# Fitting an antibody to a helical face of DUF465

The target, a bacterial DUF465 domain-containing protein, presents helices on which greasy side chains sit beside charged ones. An antibody must cover the hydrophobic surface without stripping water from polar groups that then find no partner.

Target sequence: MSIRMIARELYRLQQEVEKLLAEIESAPSHEREAMKDRLRRRKAERDRMRKMLDGEKVPPPFGQPS

Starting antibody Fv: VH: QVQLVQSGAEVKKPGASVKVSCKASGYTYTFSVMHWVRQAPGQGLEWMGTIIGGYRFTNYAQKFQGRVSMTRDTSTSTVYMELSSLRYEDTAVYYCARQSYVPTPDGDYVKLSDDDYWGQGTLVTVSS VL: QSVLTQPASVSGSPGQSITISCTGTSSDVELLNYASWYQQHPGKAPKLMIYEVSERASGVSSRFSGSKSGNTASLTISGLQAEDEADYYCFSEAENATFVFGGGTKLTVL

Co-folded model of the target and the binder:
Amino acid sequence: MSIRMIARELYRLQQEVEKLLAEIESAPSHEREAMKDRLRRRKAERDRMRKMLDGEKVPPPFGQPS
Amino acid sequence: QVQLVQSGAEVKKPGASVKVSCKASGYTYTFSVMHWVRQAPGQGLEWMGTIIGGYRFTNYAQKFQGRVSMTRDTSTSTVYMELSSLRYEDTAVYYCARQSYVPTPDGDYVKLSDDDYWGQGTLVTVSS
Amino acid sequence: QSVLTQPASVSGSPGQSITISCTGTSSDVELLNYASWYQQHPGKAPKLMIYEVSERASGVSSRFSGSKSGNTASLTISGLQAEDEADYYCFSEAENATFVFGGGTKLTVL
């Protein structure tokens, strides 16, 4: 395990959340539900990693809450 | 601006334990680690261990495995280093130091930031 | 004993250039890929001078430069000044999120 790898992964997940948020704002309405679903999954991945880094117990793999 | 303030000097007997605190004032949203580094009188800097961000995963120098414990209290922004089974050779100034990592401009990697935060040091004297 | 080897001392005259070396063991080929250099004056906490091998920390004079070749990192100080007299330490991440300081080099300005 490398500290740089941990930092890179956390930043990557945050960037993906930000990108999806921006894309949803401009997306056609018929695509929004699928995009919100992807957003929910990426937020869950990010939040799980943040909790591990903050010393909290890791939430279940299916990702609640966000 | 981050500032690191450590607890005061301590005198301990051999075999005792010491717990040094390092309180951060200010904050950043960057990924950060806290190192503990000591320096015996007239000696060089010695890395003891690192606590990563806010979670309890820590990595210790092999020399201190079994004698050192590093913990974090996120509610007070304070990191602790506890060294047990003290010996005369543990007489040193103990520093906390913070490093941060930031994304590279292209976003593909991370690099250290130029942040340079050290506590003022805590003298621990082990004496009979 | 540190896995990063520095000379115990170096010296130079004001205005000269000097180089301090930091050599890692051959068994860790990635050691020093992200080397940092710290300056320490007596009684003070260390100060970051160079990070990421060659980047100057904020406020550090351009007289300080860092480089790496193979498993050796180098700190070069040009135009030596009296205030450069200090101890200098290399510092690097090793495997498994561990870290190591070099043994330190006392720089004397004569």

Every structure and binding outcome here is computed, with no experiment behind it. Antibody residues are labelled HC (heavy chain) or LC (light chain) and numbered sequentially along each chain; unlabelled residues are the target's. Each candidate is compared with the parent sequence, the best design so far, and only improvements carry forward.

## The loops around Ile3 and Tyr11

Do HC threonine 30 to glycine, HC glycine 54 to asparagine, HC aspartate 108 to tyrosine and LC tyrosine 34 to tryptophan compromise recognition of the target?

Result: Yes, predicted recognition suffers badly. In the parent sequence, HC Gly54 hydrogen-bonds backbone to backbone with Leu53 and LC Tyr34 rests against Arg4; the other two make only glancing contact. The candidate has no reliable modelled placement, and no single change can be blamed.

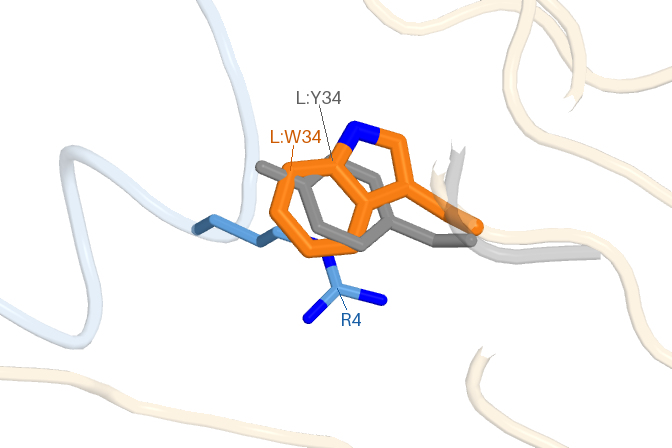
LC tyrosine 34 to tryptophan near Arg4, overlaid on the parent pose, with the old side chain gray, the new orange and the target blue. Only one of the repeated predictions is pictured each time, with dashes for its possible hydrogen bonds; only those that persist from model to model count as bonds in the text.

Up, down or flat: how does HC phenylalanine 57 to tyrosine affect binding?

Result: Down, in the prediction. This CDR-H2 residue has no consistent target contact in the parent sequence, and the candidate's placement is uncertain, so contacts do not explain the hydroxyl's cost.

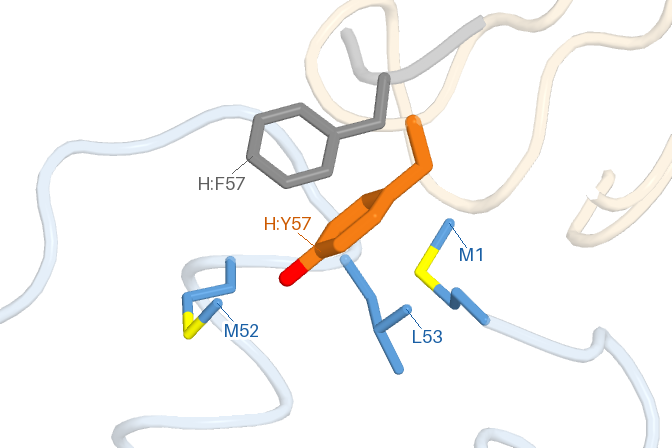
HC phenylalanine 57 to tyrosine, overlaid on the parent pose near Met1, Met52 and Leu53.

Does HC phenylalanine 31 to proline give better affinity than the parent sequence?

Result: No, far poorer predicted affinity. HC Phe31 in CDR-H1 lies against Ile3, Ile6, Ala7 and Tyr11, and its backbone hydrogen-bonds to Tyr11. Proline removes the aromatic ring and constrains the backbone, which may be why no convincing complex emerges.

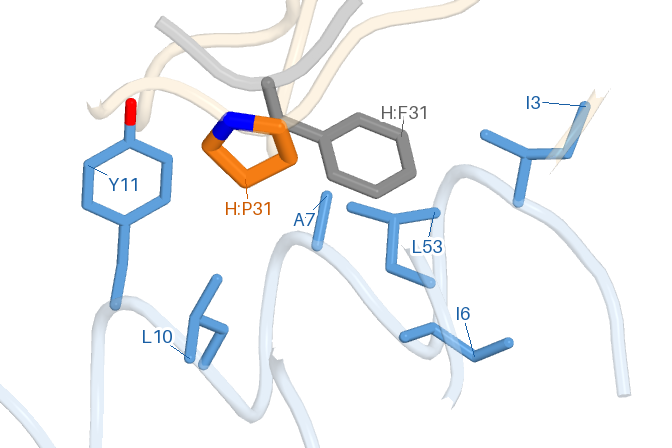
HC phenylalanine 31 to proline among Ile3, Ile6, Ala7 and Tyr11.

Does HC proline 103 to phenylalanine compromise recognition?

Result: Yes, severely, by prediction. HC Pro103 in CDR-H3 sits against Tyr11. Phenylalanine is larger and frees the backbone, so it may alter the loop's fit, though its own contacts are unresolved.

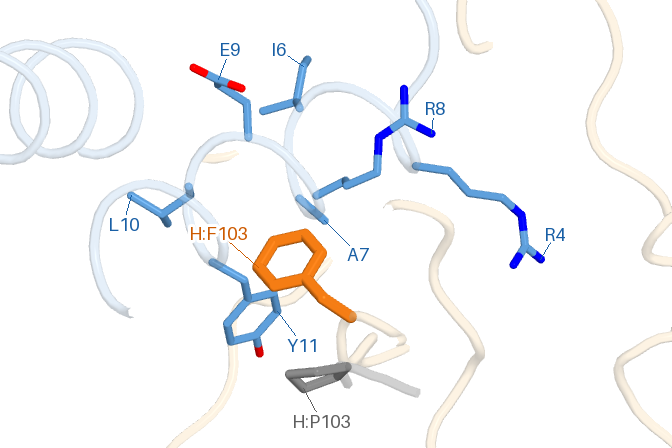
HC proline 103 to phenylalanine, overlaid on the parent pose near Ala7, Arg8 and Tyr11.

Which way does binding move with HC phenylalanine 31 to tryptophan, HC valine 102 to leucine, HC glycine 107 to histidine and LC tyrosine 34 to tryptophan?

Result: Sharply down, as modelled. HC Val102 and HC Gly107 only graze Tyr11 and Gln15, whereas the two aromatics lie against the helix. Every replacement is larger, so crowding is plausible, but no dependable structure confirms it.

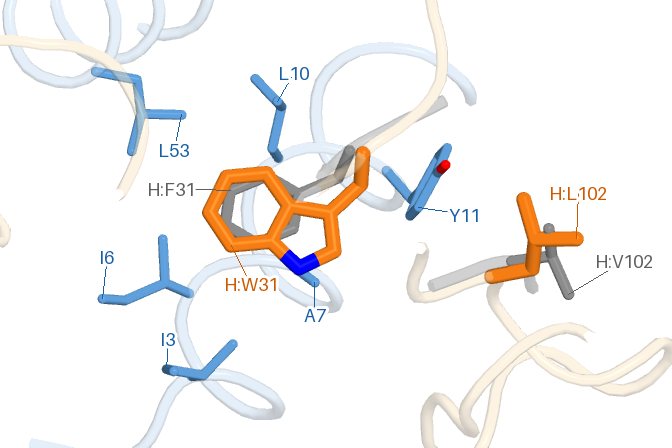
HC phenylalanine 31 to tryptophan and HC valine 102 to leucine, overlaid on the parent pose near Ile6, Ala7 and Tyr11.

Does HC valine 33 to phenylalanine improve affinity?

Result: No, expected affinity is much poorer. HC Val33 is among several residues from both chains surrounding Ile3. The candidate cannot be placed reliably, perhaps because a ring takes up room that Ile3 needs.

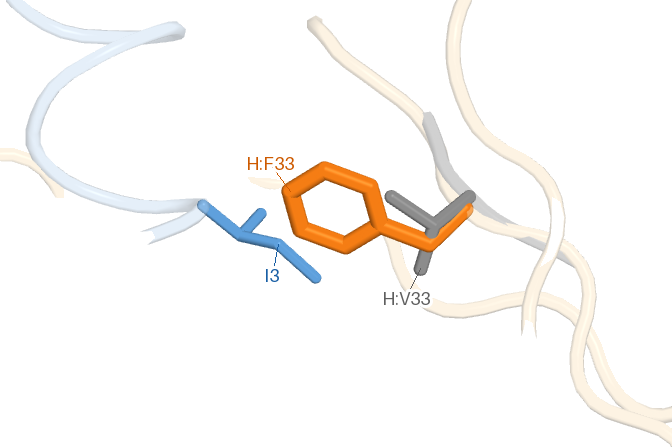
HC valine 33 to phenylalanine, overlaid on the parent pose beside Ile3.

Does HC proline 103 to tryptophan compromise recognition?

Result: Yes, computed recognition falls steeply. As with phenylalanine, no clear arrangement replaces proline's contact with Tyr11. Extra aromatic surface alone apparently cannot substitute for that compact, rigid ring.

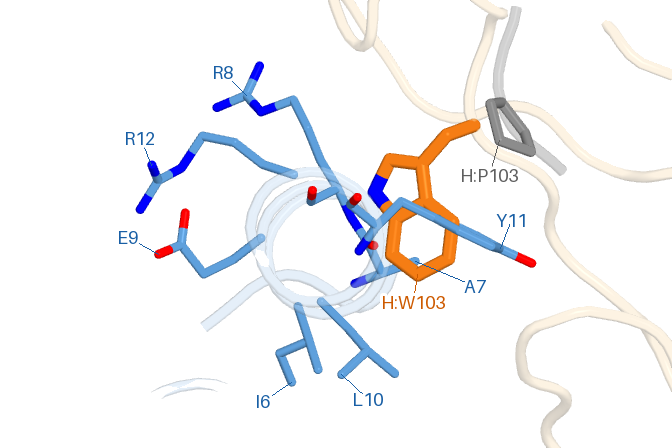
HC proline 103 to tryptophan, overlaid on the parent pose near Arg8, Tyr11 and Arg12.

Is binding up, down or flat with HC tyrosine 101 to aspartate, HC proline 103 to glutamate, LC tyrosine 34 to phenylalanine and LC phenylalanine 99 to leucine?

Result: Far down, in the prediction. In the parent sequence, HC Tyr101 covers Ile3, Arg4 and Ala7, and LC Phe99 also meets Ile3. The new contacts are uncertain, but the group probably sacrifices packing and brings acids against nonpolar surface.

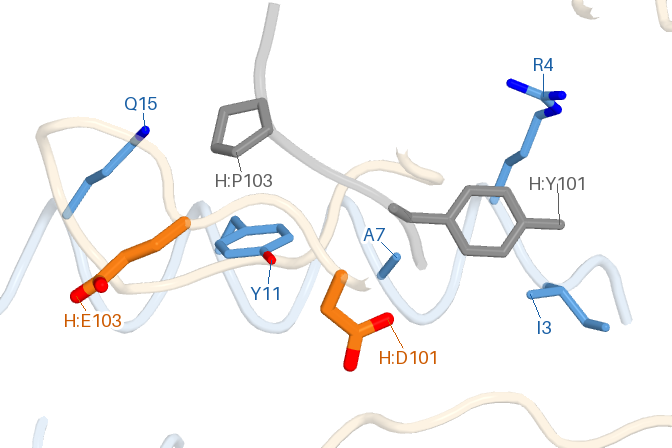
HC tyrosine 101 to aspartate and HC proline 103 to glutamate, overlaid on the parent pose near Ile3, Arg4 and Tyr11.

Do HC isoleucine 52 to phenylalanine, HC glycine 54 to serine, HC tyrosine 101 to arginine and HC aspartate 108 to threonine give better affinity?

Result: No, much poorer modelled affinity. HC Ile52 and HC Tyr101 both contact Ile3 in the parent sequence. Disturbed packing or repulsion from Arg4 could contribute, but the candidate yields no trustworthy geometry.

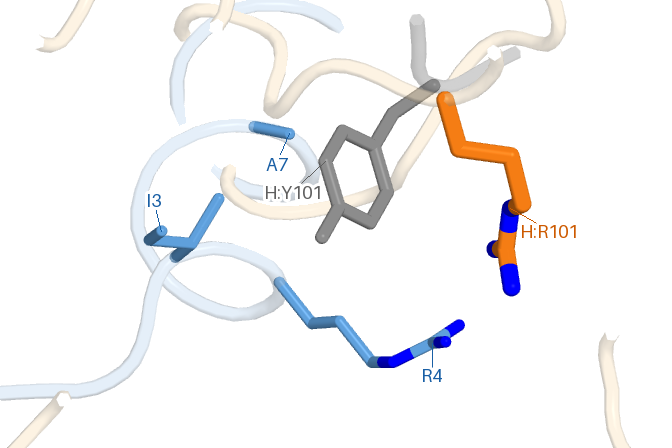
HC tyrosine 101 to arginine, overlaid on the parent pose near Ile3, Arg4 and Ala7.

## The target's amino terminus and the Leu53 patch

Does LC glutamate 93 to aspartate compromise recognition?

Result: Yes, predicted recognition is greatly weakened. LC Glu93 in CDR-L3 hydrogen-bonds to the backbone of Ile3. Aspartate keeps the charge but is one carbon shorter and may not reach; its position is unresolved.

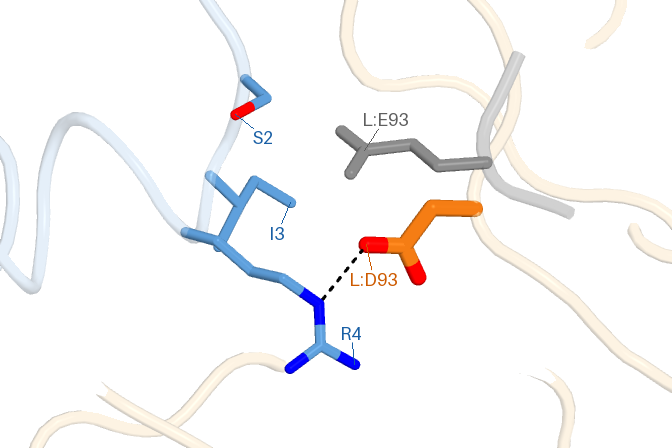
LC glutamate 93 to aspartate beside Ser2, Ile3 and Arg4.

How does binding move with HC tyrosine 55 to tryptophan, HC tyrosine 101 to leucine, HC valine 110 to arginine and LC tyrosine 34 to aspartate?

Result: Steeply down, as computed. HC Tyr55 originally leans on Leu53, and HC Val110 on Arg4, Ala7, Arg8 and Tyr11. Another arginine there may be repelled, but with four contacting residues changed and no credible pose, the cause stays open.

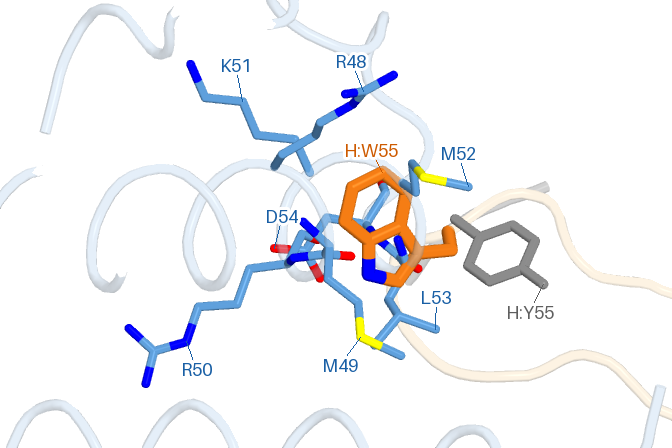
HC tyrosine 55 to tryptophan, overlaid on the parent pose near Arg50, Leu53 and Asp54.

Does HC glycine 54 to valine raise affinity?

Result: No, predicted affinity is poorer. Glycine allows backbone shapes that branched valine resists, which may matter for its hydrogen bond to Leu53. The candidate's own contacts cannot be established.

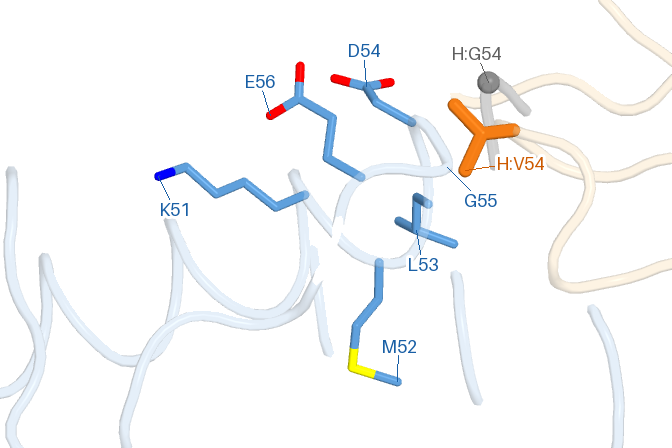
HC glycine 54 to valine, overlaid on the parent pose near Leu53 and Asp54.

Does LC asparagine 96 to phenylalanine compromise recognition?

Result: Yes, modelled recognition declines. LC Asn96 merely brushes Met1, and the candidate settles into no reliable position, so contacts leave this loss unexplained.

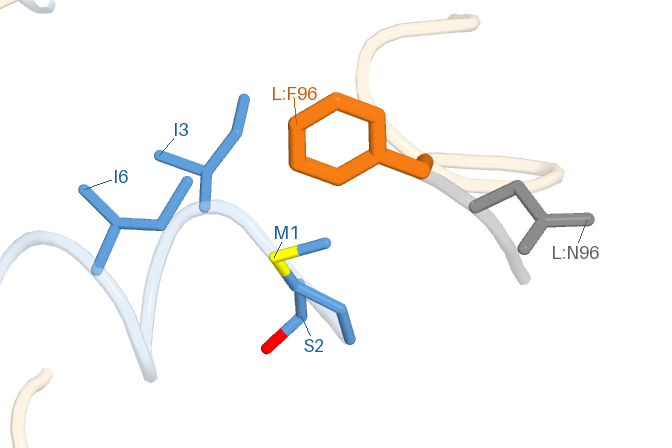
LC asparagine 96 to phenylalanine near Met1, Ser2, Ile3 and Ile6.

## The CDR-H3 and CDR-H2 flanks

Up, down or flat: how does HC tyrosine 109 to aspartate affect binding?

Result: Up, by a large predicted margin. The tyrosine only skims Arg8, whereas aspartate forms a salt bridge with it. That charge pairing probably drives the gain, even though HC Val110 loses its packing against Arg4. This candidate becomes the parent sequence.

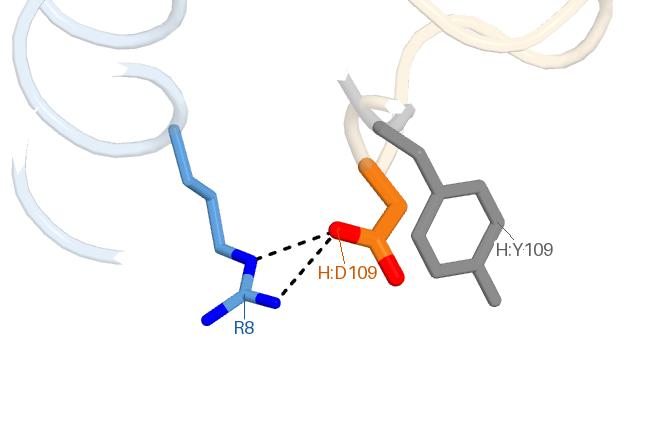
HC tyrosine 109 to aspartate beside Arg8.

Do HC tyrosine 29 to phenylalanine, HC glycine 53 to aspartate, HC phenylalanine 57 to tyrosine and HC aspartate 108 to asparagine give better affinity?

Result: Yes, better predicted affinity, and all four carry forward. In this parent sequence, HC Phe57 already meets Ile3 and Leu53 and shares a backbone hydrogen bond with Leu53. Tyrosine keeps those contacts and adds Ile6, while neighbouring HC Arg56 gains a hydrogen bond to the Asp54 backbone. HC Phe29 now grazes Tyr11; HC Asp53 and HC Asn108 make no lasting contact.

HC Tyr57 was unfavorable alone in the starting design, so either its setting matters or the other changes outweigh it.

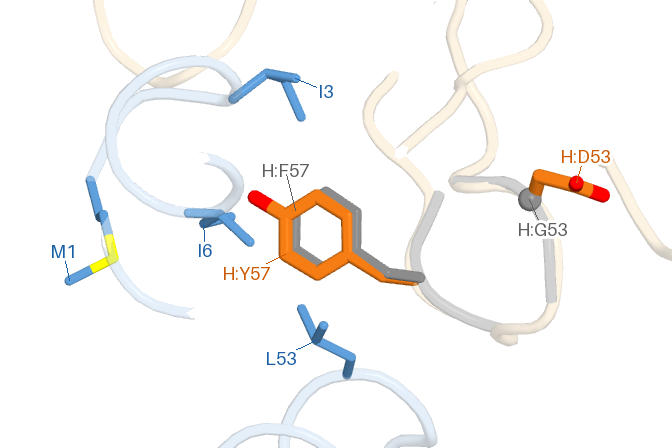
HC phenylalanine 57 to tyrosine and HC glycine 53 to aspartate, with Ile3, Ile6 and Leu53.

Do HC phenylalanine 29 to asparagine, HC tyrosine 55 to tryptophan, HC tyrosine 101 to histidine and LC glutamate 93 to glutamine compromise recognition?

Result: Yes, expected recognition is heavily compromised. In the parent sequence, HC Tyr55 lies across Arg50, Leu53 and Asp54, while HC Tyr101 and LC Glu93 hold Ile3. Disturbing both patches together may explain why no well-defined complex appears.

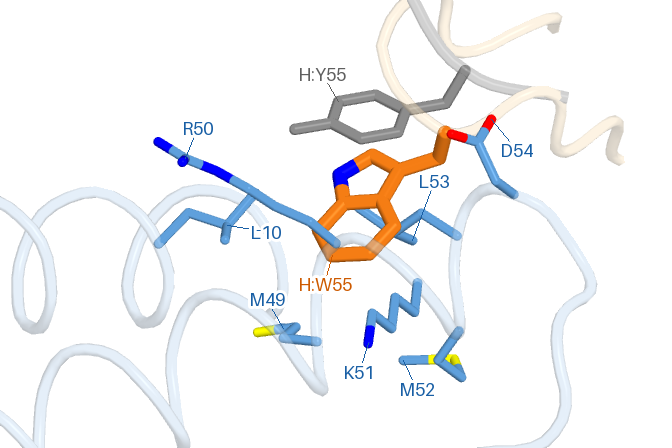
HC tyrosine 55 to tryptophan, overlaid on the parent pose near Leu10, Arg50, Leu53 and Asp54.

Is binding up, down or flat with HC tyrosine 55 to phenylalanine, HC proline 103 to tyrosine, HC aspartate 109 to serine and LC tyrosine 34 to asparagine?

Result: Down, as modelled. HC Phe55 trades Asp54 for Leu10, and HC Tyr103 keeps Tyr11 while adding packing and a hydrogen bond with Gln15. LC Asn34 still meets Arg4, and HC Val110 regains its packing there. However, HC Ser109 only brushes Arg8, and the lost salt bridge plausibly outweighs the additions, though this change is not tested alone.

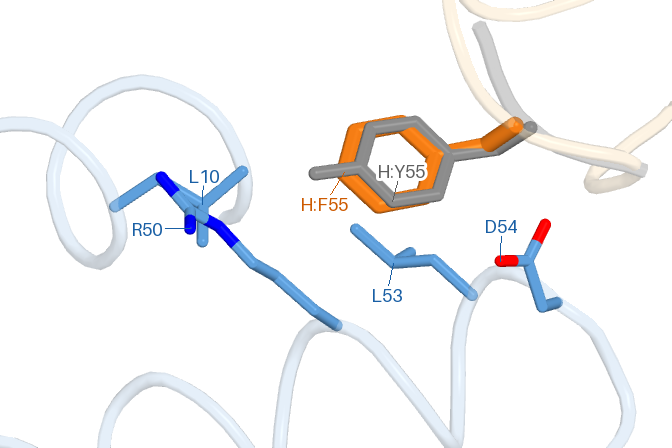
HC tyrosine 55 to phenylalanine among Leu10, Arg50, Leu53 and Asp54.

## What this surface wants

The best design combines HC Asp109 with HC Phe29, HC Asp53, HC Tyr57 and HC Asn108. It is predicted to bind far better than the start, with moderate confidence in its interface.

Its sequence: VH: QVQLVQSGAEVKKPGASVKVSCKASGYTFTFSVMHWVRQAPGQGLEWMGTIIDGYRYTNYAQKFQGRVSMTRDTSTSTVYMELSSLRYEDTAVYYCARQSYVPTPDGNDVKLSDDDYWGQGTLVTVSS VL: QSVLTQPASVSGSPGQSITISCTGTSSDVELLNYASWYQQHPGKAPKLMIYEVSERASGVSSRFSGSKSGNTASLTISGLQAEDEADYYCFSEAENATFVFGGGTKLTVL

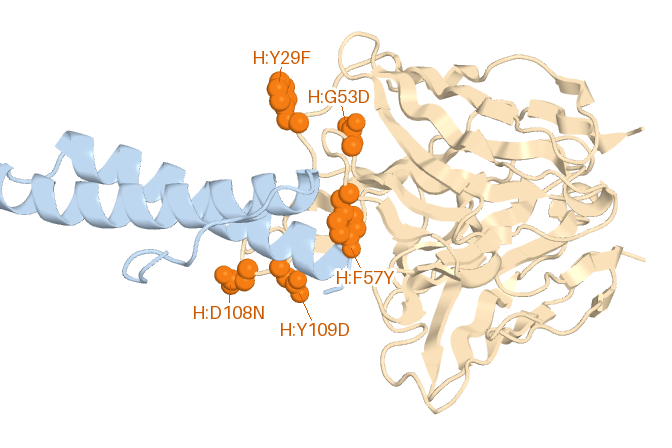
The whole final complex, with the target pale blue, the antibody pale orange and side chains that differ from the start as orange spheres.

The predictions favor a snug hydrophobic enclosure for Ile3, built from HC Phe31, HC Ile52, HC Tyr57, HC Tyr101, LC Ala97 and LC Phe99, with LC Glu93 long enough to reach its backbone. Compact HC Pro103 and HC Val110 meet Tyr11, while aromatic HC Tyr55 and the CDR-H2 backbone engage Leu53.

Around that core, they favor complementary charges: HC Asp109 for Arg8, LC Glu52 for Arg4 and framework HC Arg72 for Asp54. Only the first is tested directly, and it gives the clearest gain.

They disfavor proline at HC 31, a shorter acid at LC 93, and added bulk at HC 33, HC 54, HC 103 or LC 96. On this surface, the modelled advantage lies in preserving the core's fit and giving a nearby charge a partner.